Scientist: This site on Cmr5, a protein associated with type III-B CRISPR systems, is mostly helical, with greasy side chains lying among charged ones. How does a nanobody cover the former while satisfying the latter?

The target sequence is MRNLAQKRARFALECVQEANRDLNETELEKFSSFAAGSPSVILQNGFGQALVFWLSKGKSRHLKVYDALGKWLKEQGFLKAFNADRRVELIEELCEMDQRKYLAAQKESLAFLEWYKRFANSNLGG

The starting nanobody, numbered sequentially rather than by an antibody scheme, is QVQLVESGGGLVQAGGSLRLSCAASESISSMHLMGWFRQAPGPEREFVATIVIKNDGPYYRNSVKGRFTISRDNAKNTVYLQMNNMKPEDTAVYYCAALKSPRISPEGEWDYWGQGTQVTVSS

Backbone model:
């Protein structure tokens, strides 16, 4: 595997391509807009708070971003598991992290979302 | 099945404090999350605070961090929201909610909701 930045970008692209396959055109417009603002929600509200908020809204756009982060954090070893049928377990694992691990997961999620939002707002995800 | 009953709402002056209680009809240790939402005049209910039942980890809406504290008492099957330094913007109906299932229902609805308690903060 190449360096982390390349792996992060490739994974983000794959997640956006999945969203493009799964969502209809109306949903994709809302998804692209939501993805563009997703890092700001974390920065303004905090990492766990953003995830709880997205889980509470539960629209397809929220869950696509939530699931992409869950999958990536599992891939990077921050989570023991991630399963879209048991989304709440992400919140539970995050709460059990020590401060160092929690902040690292937040930083990694923000870095991932910078690629994710760019692909979600370009033709490269299609 | 699970009934949630809020109490402790009322009128308070800006800068004051209020403590909300949410009594559950069954053991709160069986839940994944419990939390508080609020609705002012307008279309959307907004997240306020949640507690992760497994380990008491709290999450807060940014605008209430440092002013509000969520906690629980397992012996009383009750979750609390201590609201300090209250502002007129905190005026809303506050709803207790519980998530017992690890999966999310369509539209992100939590499993159980209380009837709500009015909180009014005067200038």
């Amino acid at each position: 595997m190449r360096n982390l930045a390349q792996k992060r970008a490739r994974f983000a692209l794959e997640c956006v391509q999945e969203a493009n396959r799964d969502l209809n055109e109306t949903e994709l417009e809302k998804f692209s807009s939501f993805a563009a603002g997703s890092p700001s929600v974390i920065l303004q509200n905090g990492f766990g708070q953003a995830l709880v908020f997205w889980l509470s809204k539960g629209k397809s756009r929220h869950l696509k971003v939530y699931d992409a982060l869950g999958k990536w954090l599992k891939e990077q070893g921050f989570l023991k598991a991630f399963n879209a049928d048991r989304r709440v377990e992400l919140i539970e694992e995050l709460c059990e992290m020590d401060q160092r691990k929690y902040l690292a997961a937040q930083k990694e999620s923000l870095a991932f979302l910078e690629w994710y939002k760019r692909f979600a707002n370009s033709n490269l995800g299609g | 099945q699970v009934q949630l009953v809020e109490s402790g709402g009322g009128l308070v002056q800006a800068g004051g404090s209020l403590r909300l209680s949410c009594a559950a009809s069954e053991s709160i240790s069986s839940m994944h999350l419990m939390g508080w939402f609020r609705q002012a005049p307008g279309p959307e209910r907004e997240f306020v605070a949640t507690i992760v039942i497994k380990n008491d980890g709290p999450y807060y809406r940014n605008s209430v961090k440092g002013r509000f504290t969520i906690s629980r008492d397992n012996a009383k099957n009750t979750v609390y929201l201590q609201m300090n330094n209250m502002k007129p913007e905190d005026t809303a109906v506050y709803y207790c909610a519980a998530l017992k299932s690890p999966r999310i229902s369509p539209e992100g609805e939590w499993d159980y909701w209380g009837q709500g308690t009015q909180v009014t903060v005067s200038s």

Colleague: Both the structures and the binding outcomes here are computed, not measured. Each variant is compared with the working design, the best one so far.

Scientist: How do K54R in CDR2 and R103K in CDR3 alter recognition of the target?

Colleague: Predicted recognition improves, and both mutations enter the working design. The binder's Lys54 forms a salt bridge with target Glu96; arginine, with its broader charged tip, keeps that and also pairs with and rests against Glu92. At binder position 103, lysine keeps arginine's packing on target Asp85 and adds a salt bridge. Either change could explain the gain.

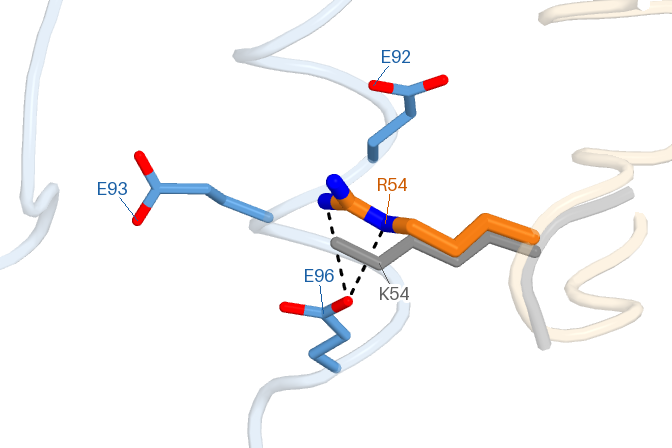
K54R near target Glu92, Glu93 and Glu96, with the old side chain gray, the new one orange and target residues blue. The close-ups each come from a single predicted structure, whose polar contacts are dashed; some don't hold up in repeat predictions, and the text doesn't count them.

Scientist: Would P102R, in CDR3, loosen or tighten the binder's hold?

Colleague: It is predicted to loosen it greatly, so proline stays. The binder's Pro102 lies against target Arg86 and makes backbone hydrogen bonds with Arg87 and Val88. Arginine preserves these contacts and pairs with target Glu89, but brings positive charge close to Arg86. The binder's Glu107 also loses its salt bridge to target Lys59. Repulsion and the loss of proline's rigidity may outweigh the new pairing.

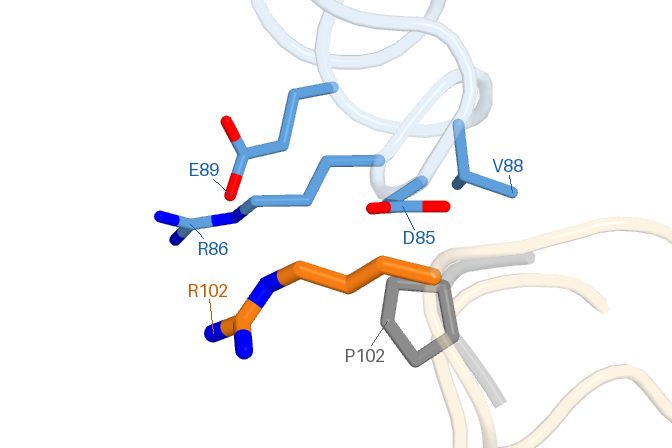
P102R beside target Asp85, Arg86, Val88 and Glu89.

Scientist: Are Y59E in CDR2 and E107D in CDR3 good or bad news?

Colleague: Very bad news for predicted binding, and neither is kept. The binder's Tyr59 covers target Gly48, Gln49, Val52, Ile91 and Cys95. Glutamate hydrogen-bonds to the Gln49 backbone but gives up Ile91 and Cys95, and puts charge on a largely nonpolar patch. Meanwhile the binder's shorter Asp107 loses the salt bridge to target Lys59. Both changes could cost something.

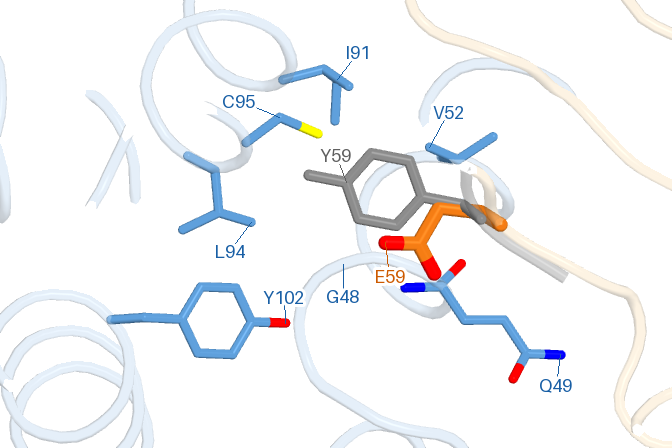
Y59E with target Gly48, Gln49, Val52, Ile91, Cys95 and neighbouring residues.

Scientist: How does binding shift, if at all, with I104D in CDR3?

Colleague: It shifts far downward in the prediction, so isoleucine stays. The binder's Ile104 sits against target Leu55, a hydrophobic match that aspartate loses. A backbone hydrogen bond to target Asp85 appears, but the binder's Pro102 loses its backbone bonds and Lys103 no longer packs on Asp85. I infer that isoleucine helps seat this whole stretch of loop.

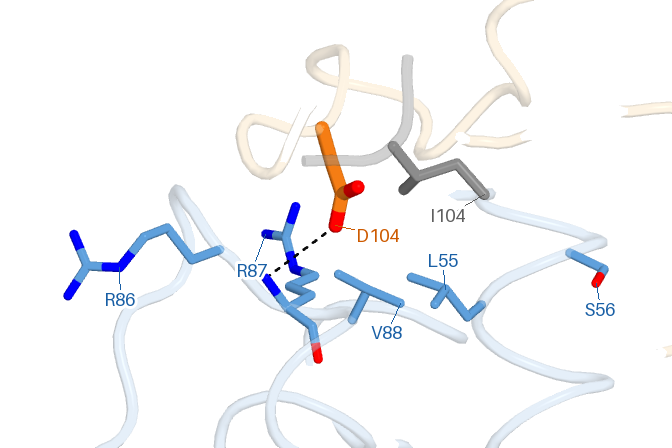
I104D near target Leu55, Ser56, Arg86, Arg87 and Val88.

Scientist: Is H32R, in CDR1, a gain or a loss?

Colleague: A predicted gain, and it joins the working design. The binder's His32 touches target Val88 and Glu92 and hydrogen-bonds to the latter. Arginine keeps the packing and turns that bond into a salt bridge. A full positive charge probably suits this acidic spot, even though the binder's Leu99 slips off Val88.

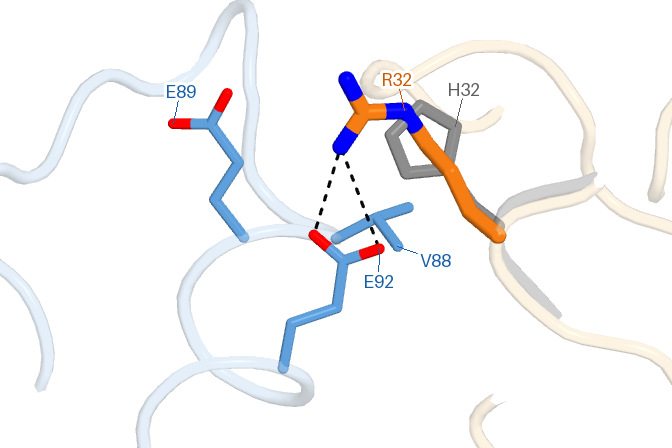
H32R beside target Val88, Glu89 and Glu92.

Scientist: What does R32K do to recognition?

Colleague: Modelled recognition worsens sharply, so Arg32 remains. Lysine still touches target Val88 and pairs with Glu92, but no longer packs against that glutamate. Elsewhere, the binder's Trp110 loses its hydrogen bond to target Ser56. Charge alone seems insufficient here; arginine's flat guanidinium group may supply a fit that lysine cannot.

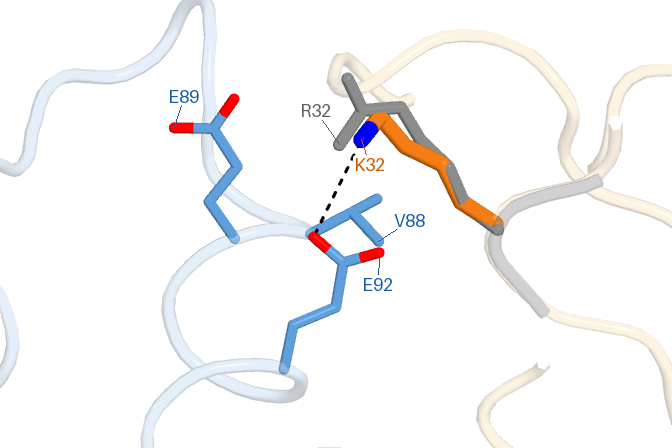
R32K beside target Val88, Glu89 and Glu92.

Scientist: What happens to the hold with P102T and G108Y, both in CDR3?

Colleague: It is expected to weaken greatly, and both are dropped. Threonine keeps the backbone bonds to target Arg87 and Val88, trading proline's packing on Arg86 for a hydrogen bond to the Asp85 backbone. The binder's Tyr108, like the glycine it replaces, only grazes the target. Some contacts form elsewhere, but the binder's Arg32 loses its packing and Trp110 its hydrogen bond. Replacing either proline or glycine could disturb the loop's shape.

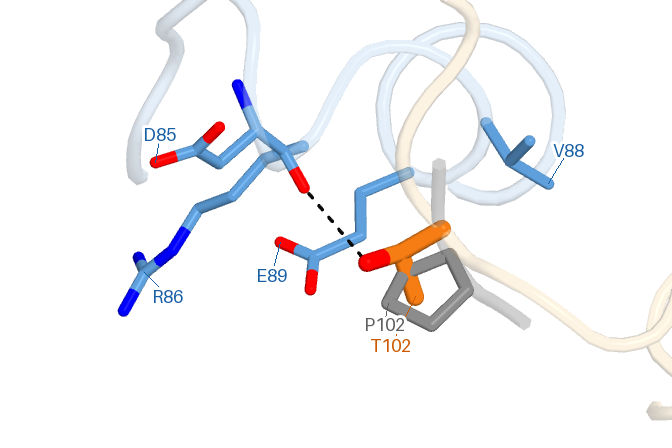
P102T near target Asp85, Arg86, Val88 and Glu89.

Scientist: What is the news on T50S with Y59W, in CDR2?

Colleague: Predicted binding suffers badly, so neither is carried forward. The binder's Thr50 leans on target Val52, which serine, lacking the methyl group, hardly reaches. Tryptophan keeps tyrosine's contacts and extends to target Leu94, Cys95 and Tyr102, while the binder's Leu33 comes off target Val88. Wider coverage does not rescue the pair; the lost methyl, the bulkier ring or both may be responsible.

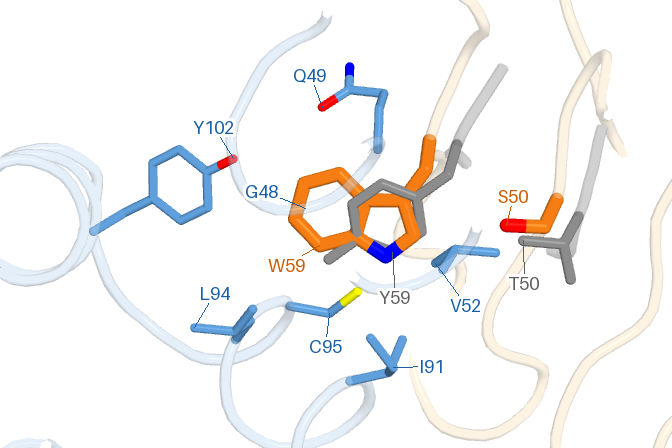
Y59W and T50S with target Gly48, Gln49, Val52, Ile91, Leu94, Cys95 and Tyr102.

Scientist: Which way does binding move with R32F in CDR1 and V52F in CDR2?

Colleague: Steeply downward in the prediction, and the working design stands. The variant has no reliable placement on the target, so its contacts are unknown. Phenylalanine cannot replace the salt bridge from the binder's Arg32 to target Glu92. A large ring might also crowd the place where the binder's Val52 meets target Glu92 and Cys95.

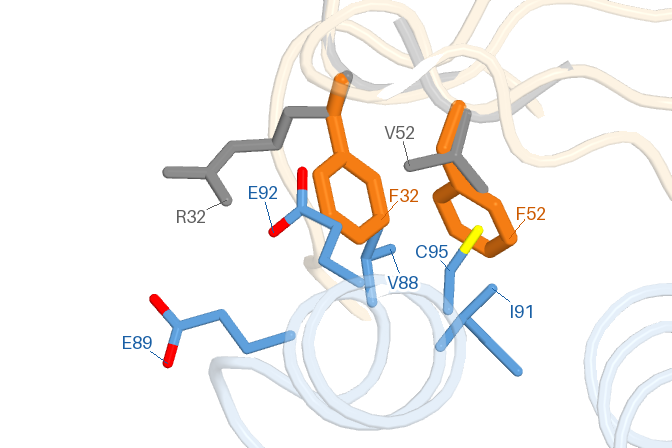
R32F and V52F laid onto the earlier design's pose, near target Val88, Glu89, Ile91, Glu92 and Cys95.

Scientist: Do G57A and Y59I, in CDR2, amount to a gain or a loss?

Colleague: A gain, by the prediction, and both are kept. The binder's Gly57 scarcely reaches target Cys95, whereas alanine's methyl rests on it. Ile59 retains tyrosine's contacts with target Gly48, Gln49 and Val52, and exchanges Ile91 for Cys95. The binder's framework Phe47 also gains contact with Gln49. Compact nonpolar groups may fit this surface more closely, though this variant cannot divide the credit.

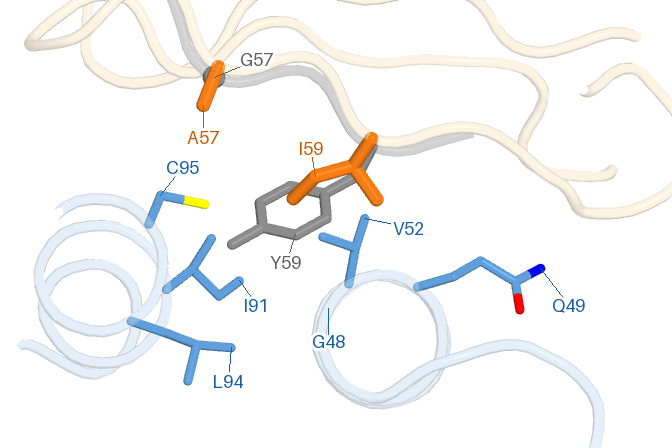
Y59I and G57A with target Gly48, Gln49, Val52, Ile91, Leu94 and Cys95.

Scientist: How does I59Y, with Ala57 still in place, change recognition?

Colleague: Predicted recognition is much worse, so Ile59 stays. Tyrosine touches the same target residues, but contacts around it rearrange. The binder's Phe47 trades target Gln49 for Ser56, and its Tyr60 gains a backbone bond to Gln49, while its Arg32 and Val52 stop packing on target Glu92. Isoleucine itself therefore matters alongside Ala57, perhaps because its smaller size lets neighbouring residues settle.

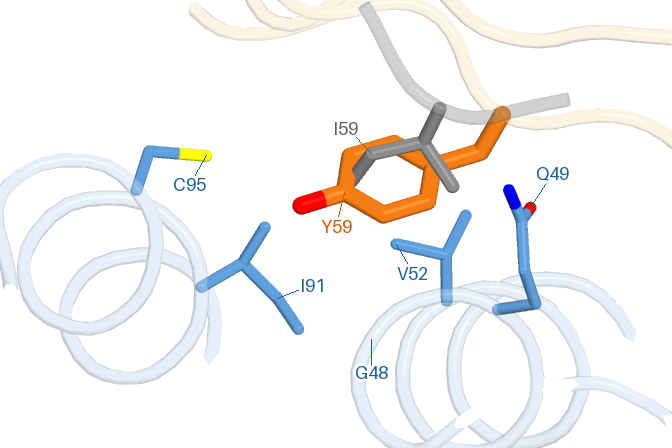
I59Y against target Gly48, Gln49, Val52, Ile91 and Cys95.

Scientist: Would R32N in CDR1 with L99I in CDR3 change the hold?

Colleague: It would likely be severely compromised, and neither is adopted. No dependable pose emerges for this variant. The binder's Arg32 pairs with target Glu92 despite lying near the positive Arg86, and asparagine has neither its charge nor its reach. The binder's Leu99 only brushes target Val88, but isoleucine's different branching could affect the loop, so the cause remains open.

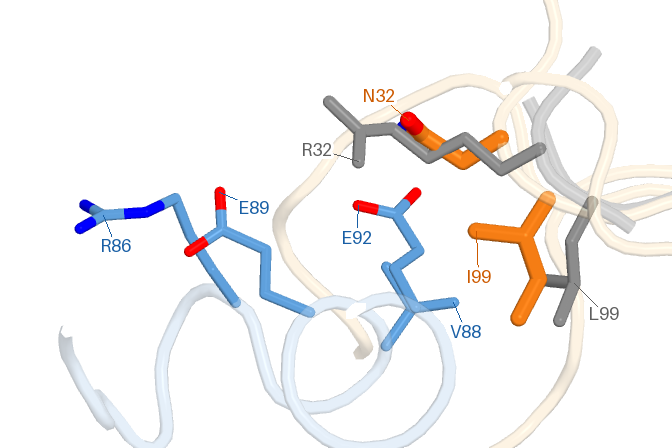
R32N and L99I near target Arg86, Val88, Glu89 and Glu92.

Scientist: And R32K in CDR1 with P102E in CDR3, good news or bad?

Colleague: Bad news, with a large drop in predicted binding, so both are discarded. This time the binder's Lys32 makes only glancing contact with target Val88 and Glu92, without the salt bridge. Its Glu102 loses proline's packing and backbone bonds and sits near the like charge of target Glu89. Hydrogen bonds from the binder's Asn55, Glu107 and Trp110 also disappear. With target Arg86 and Glu89 both nearby, position 102 may be awkward for either charge.

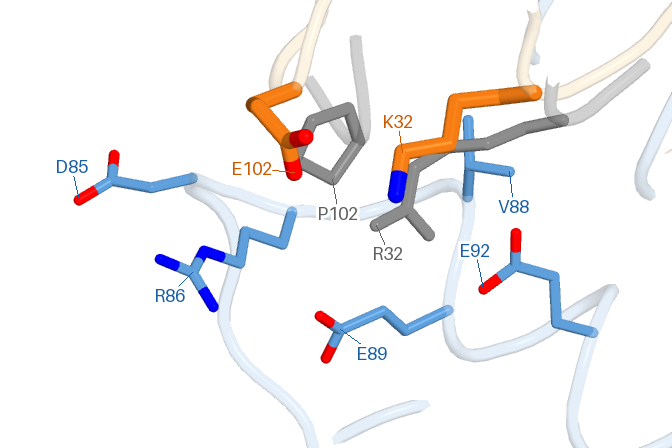
P102E and R32K with target Asp85, Arg86, Val88, Glu89 and Glu92.

Scientist: Does binding shift with S105K, in CDR3?

Colleague: It shifts upward in the prediction, and Lys105 enters the working design. Neither serine nor lysine makes lasting contact with the target. The binder's Glu107 gains packing on target Lys59 but loses a backbone bond to Gly58, and the binder's Leu33 leaves target Val88. These contacts do not clearly explain the gain; an effect on loop shape or overall charge is possible.

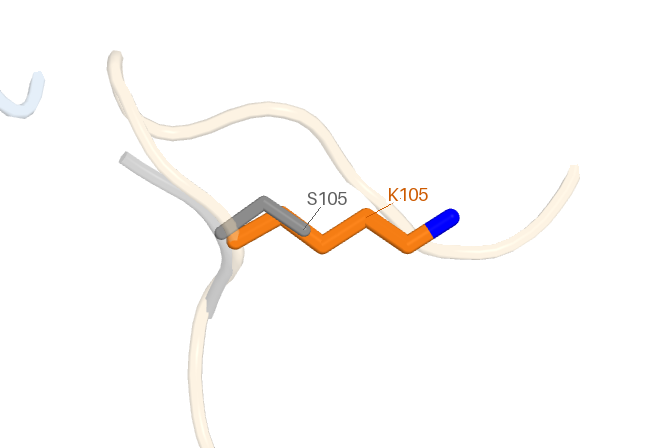
S105K, with no target residue close enough to be drawn.

Scientist: Does L33Y, in CDR1, count as a gain or a loss?

Colleague: A large predicted loss, so leucine stays. The binder's Leu33 only skims target Val88, Ile91 and Glu92. Tyrosine presses against them and hydrogen-bonds to the Val88 backbone, and the binder's Arg32 gains a salt bridge to target Glu89. However, the binder's Lys103 loses its pairing with target Asp85, and its Asn62 loses a backbone bond to target Gln49. The ring may improve its own contacts by displacing the rest of the interface.

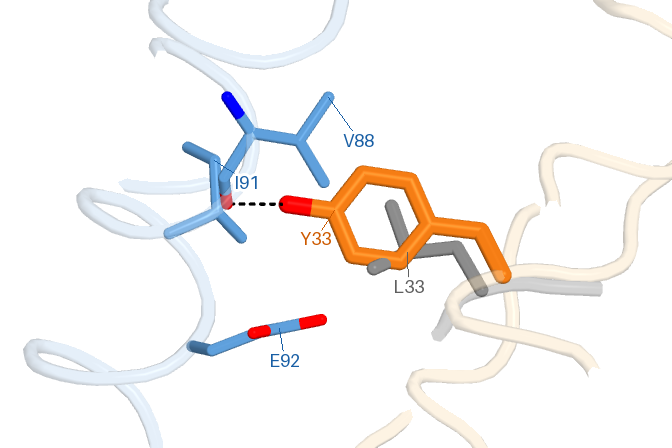
L33Y against target Val88, Ile91 and Glu92.

Scientist: Which design comes out best overall?

Colleague: The one carrying H32R, K54R, G57A, Y59I, R103K and S105K. Its predicted binding is far better than that of the starting nanobody, and its interface is modelled with confidence.

Its sequence is QVQLVESGGGLVQAGGSLRLSCAASESISSMRLMGWFRQAPGPEREFVATIVIRNDAPIYRNSVKGRFTISRDNAKNTVYLQMNNMKPEDTAVYYCAALKSPKIKPEGEWDYWGQGTQVTVSS

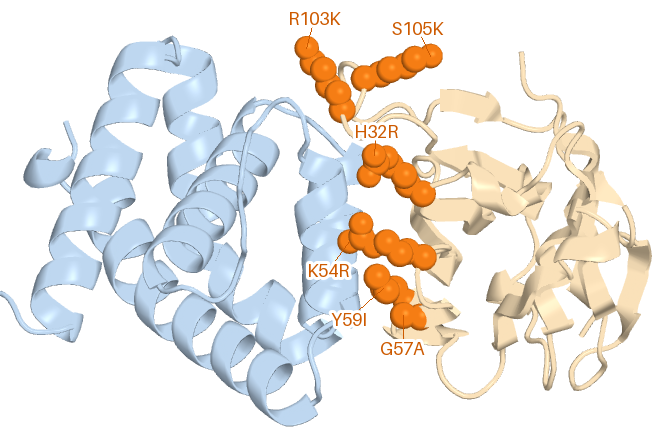
The final complex, with the target pale blue, the binder pale orange and side chains that differ from the start as orange spheres.

Scientist: So what does this target want from a binder?

Colleague: The predictions favor positive side chains facing its acidic residues: binder Arg32 at target Glu92, Arg54 at Glu92 and Glu96, and Lys103 at Asp85. The case for arginine is clearest at position 32, where lysine is no substitute. In the other direction, binder Glu44 and Glu107 pair with target Lys57 and Lys59.

On the target surface running from Gly48 and Val52 to Cys95, they favor compact side chains, namely the binder's Ile59 with Thr50, Val52 and Ala57, supported by framework Phe47. In CDR3, they favor Pro102 for backbone pairing with target Arg87 and Val88, hydrophobic Ile104 on target Leu55, and Trp110 bonded to target Ser56. Lys105 helps for no evident reason.

They disfavor charge at binder positions 102 and 104, and tyrosine at 33 or, alongside Ala57, at 59. A new local contact seems worth having only if the rest of the interface stays seated.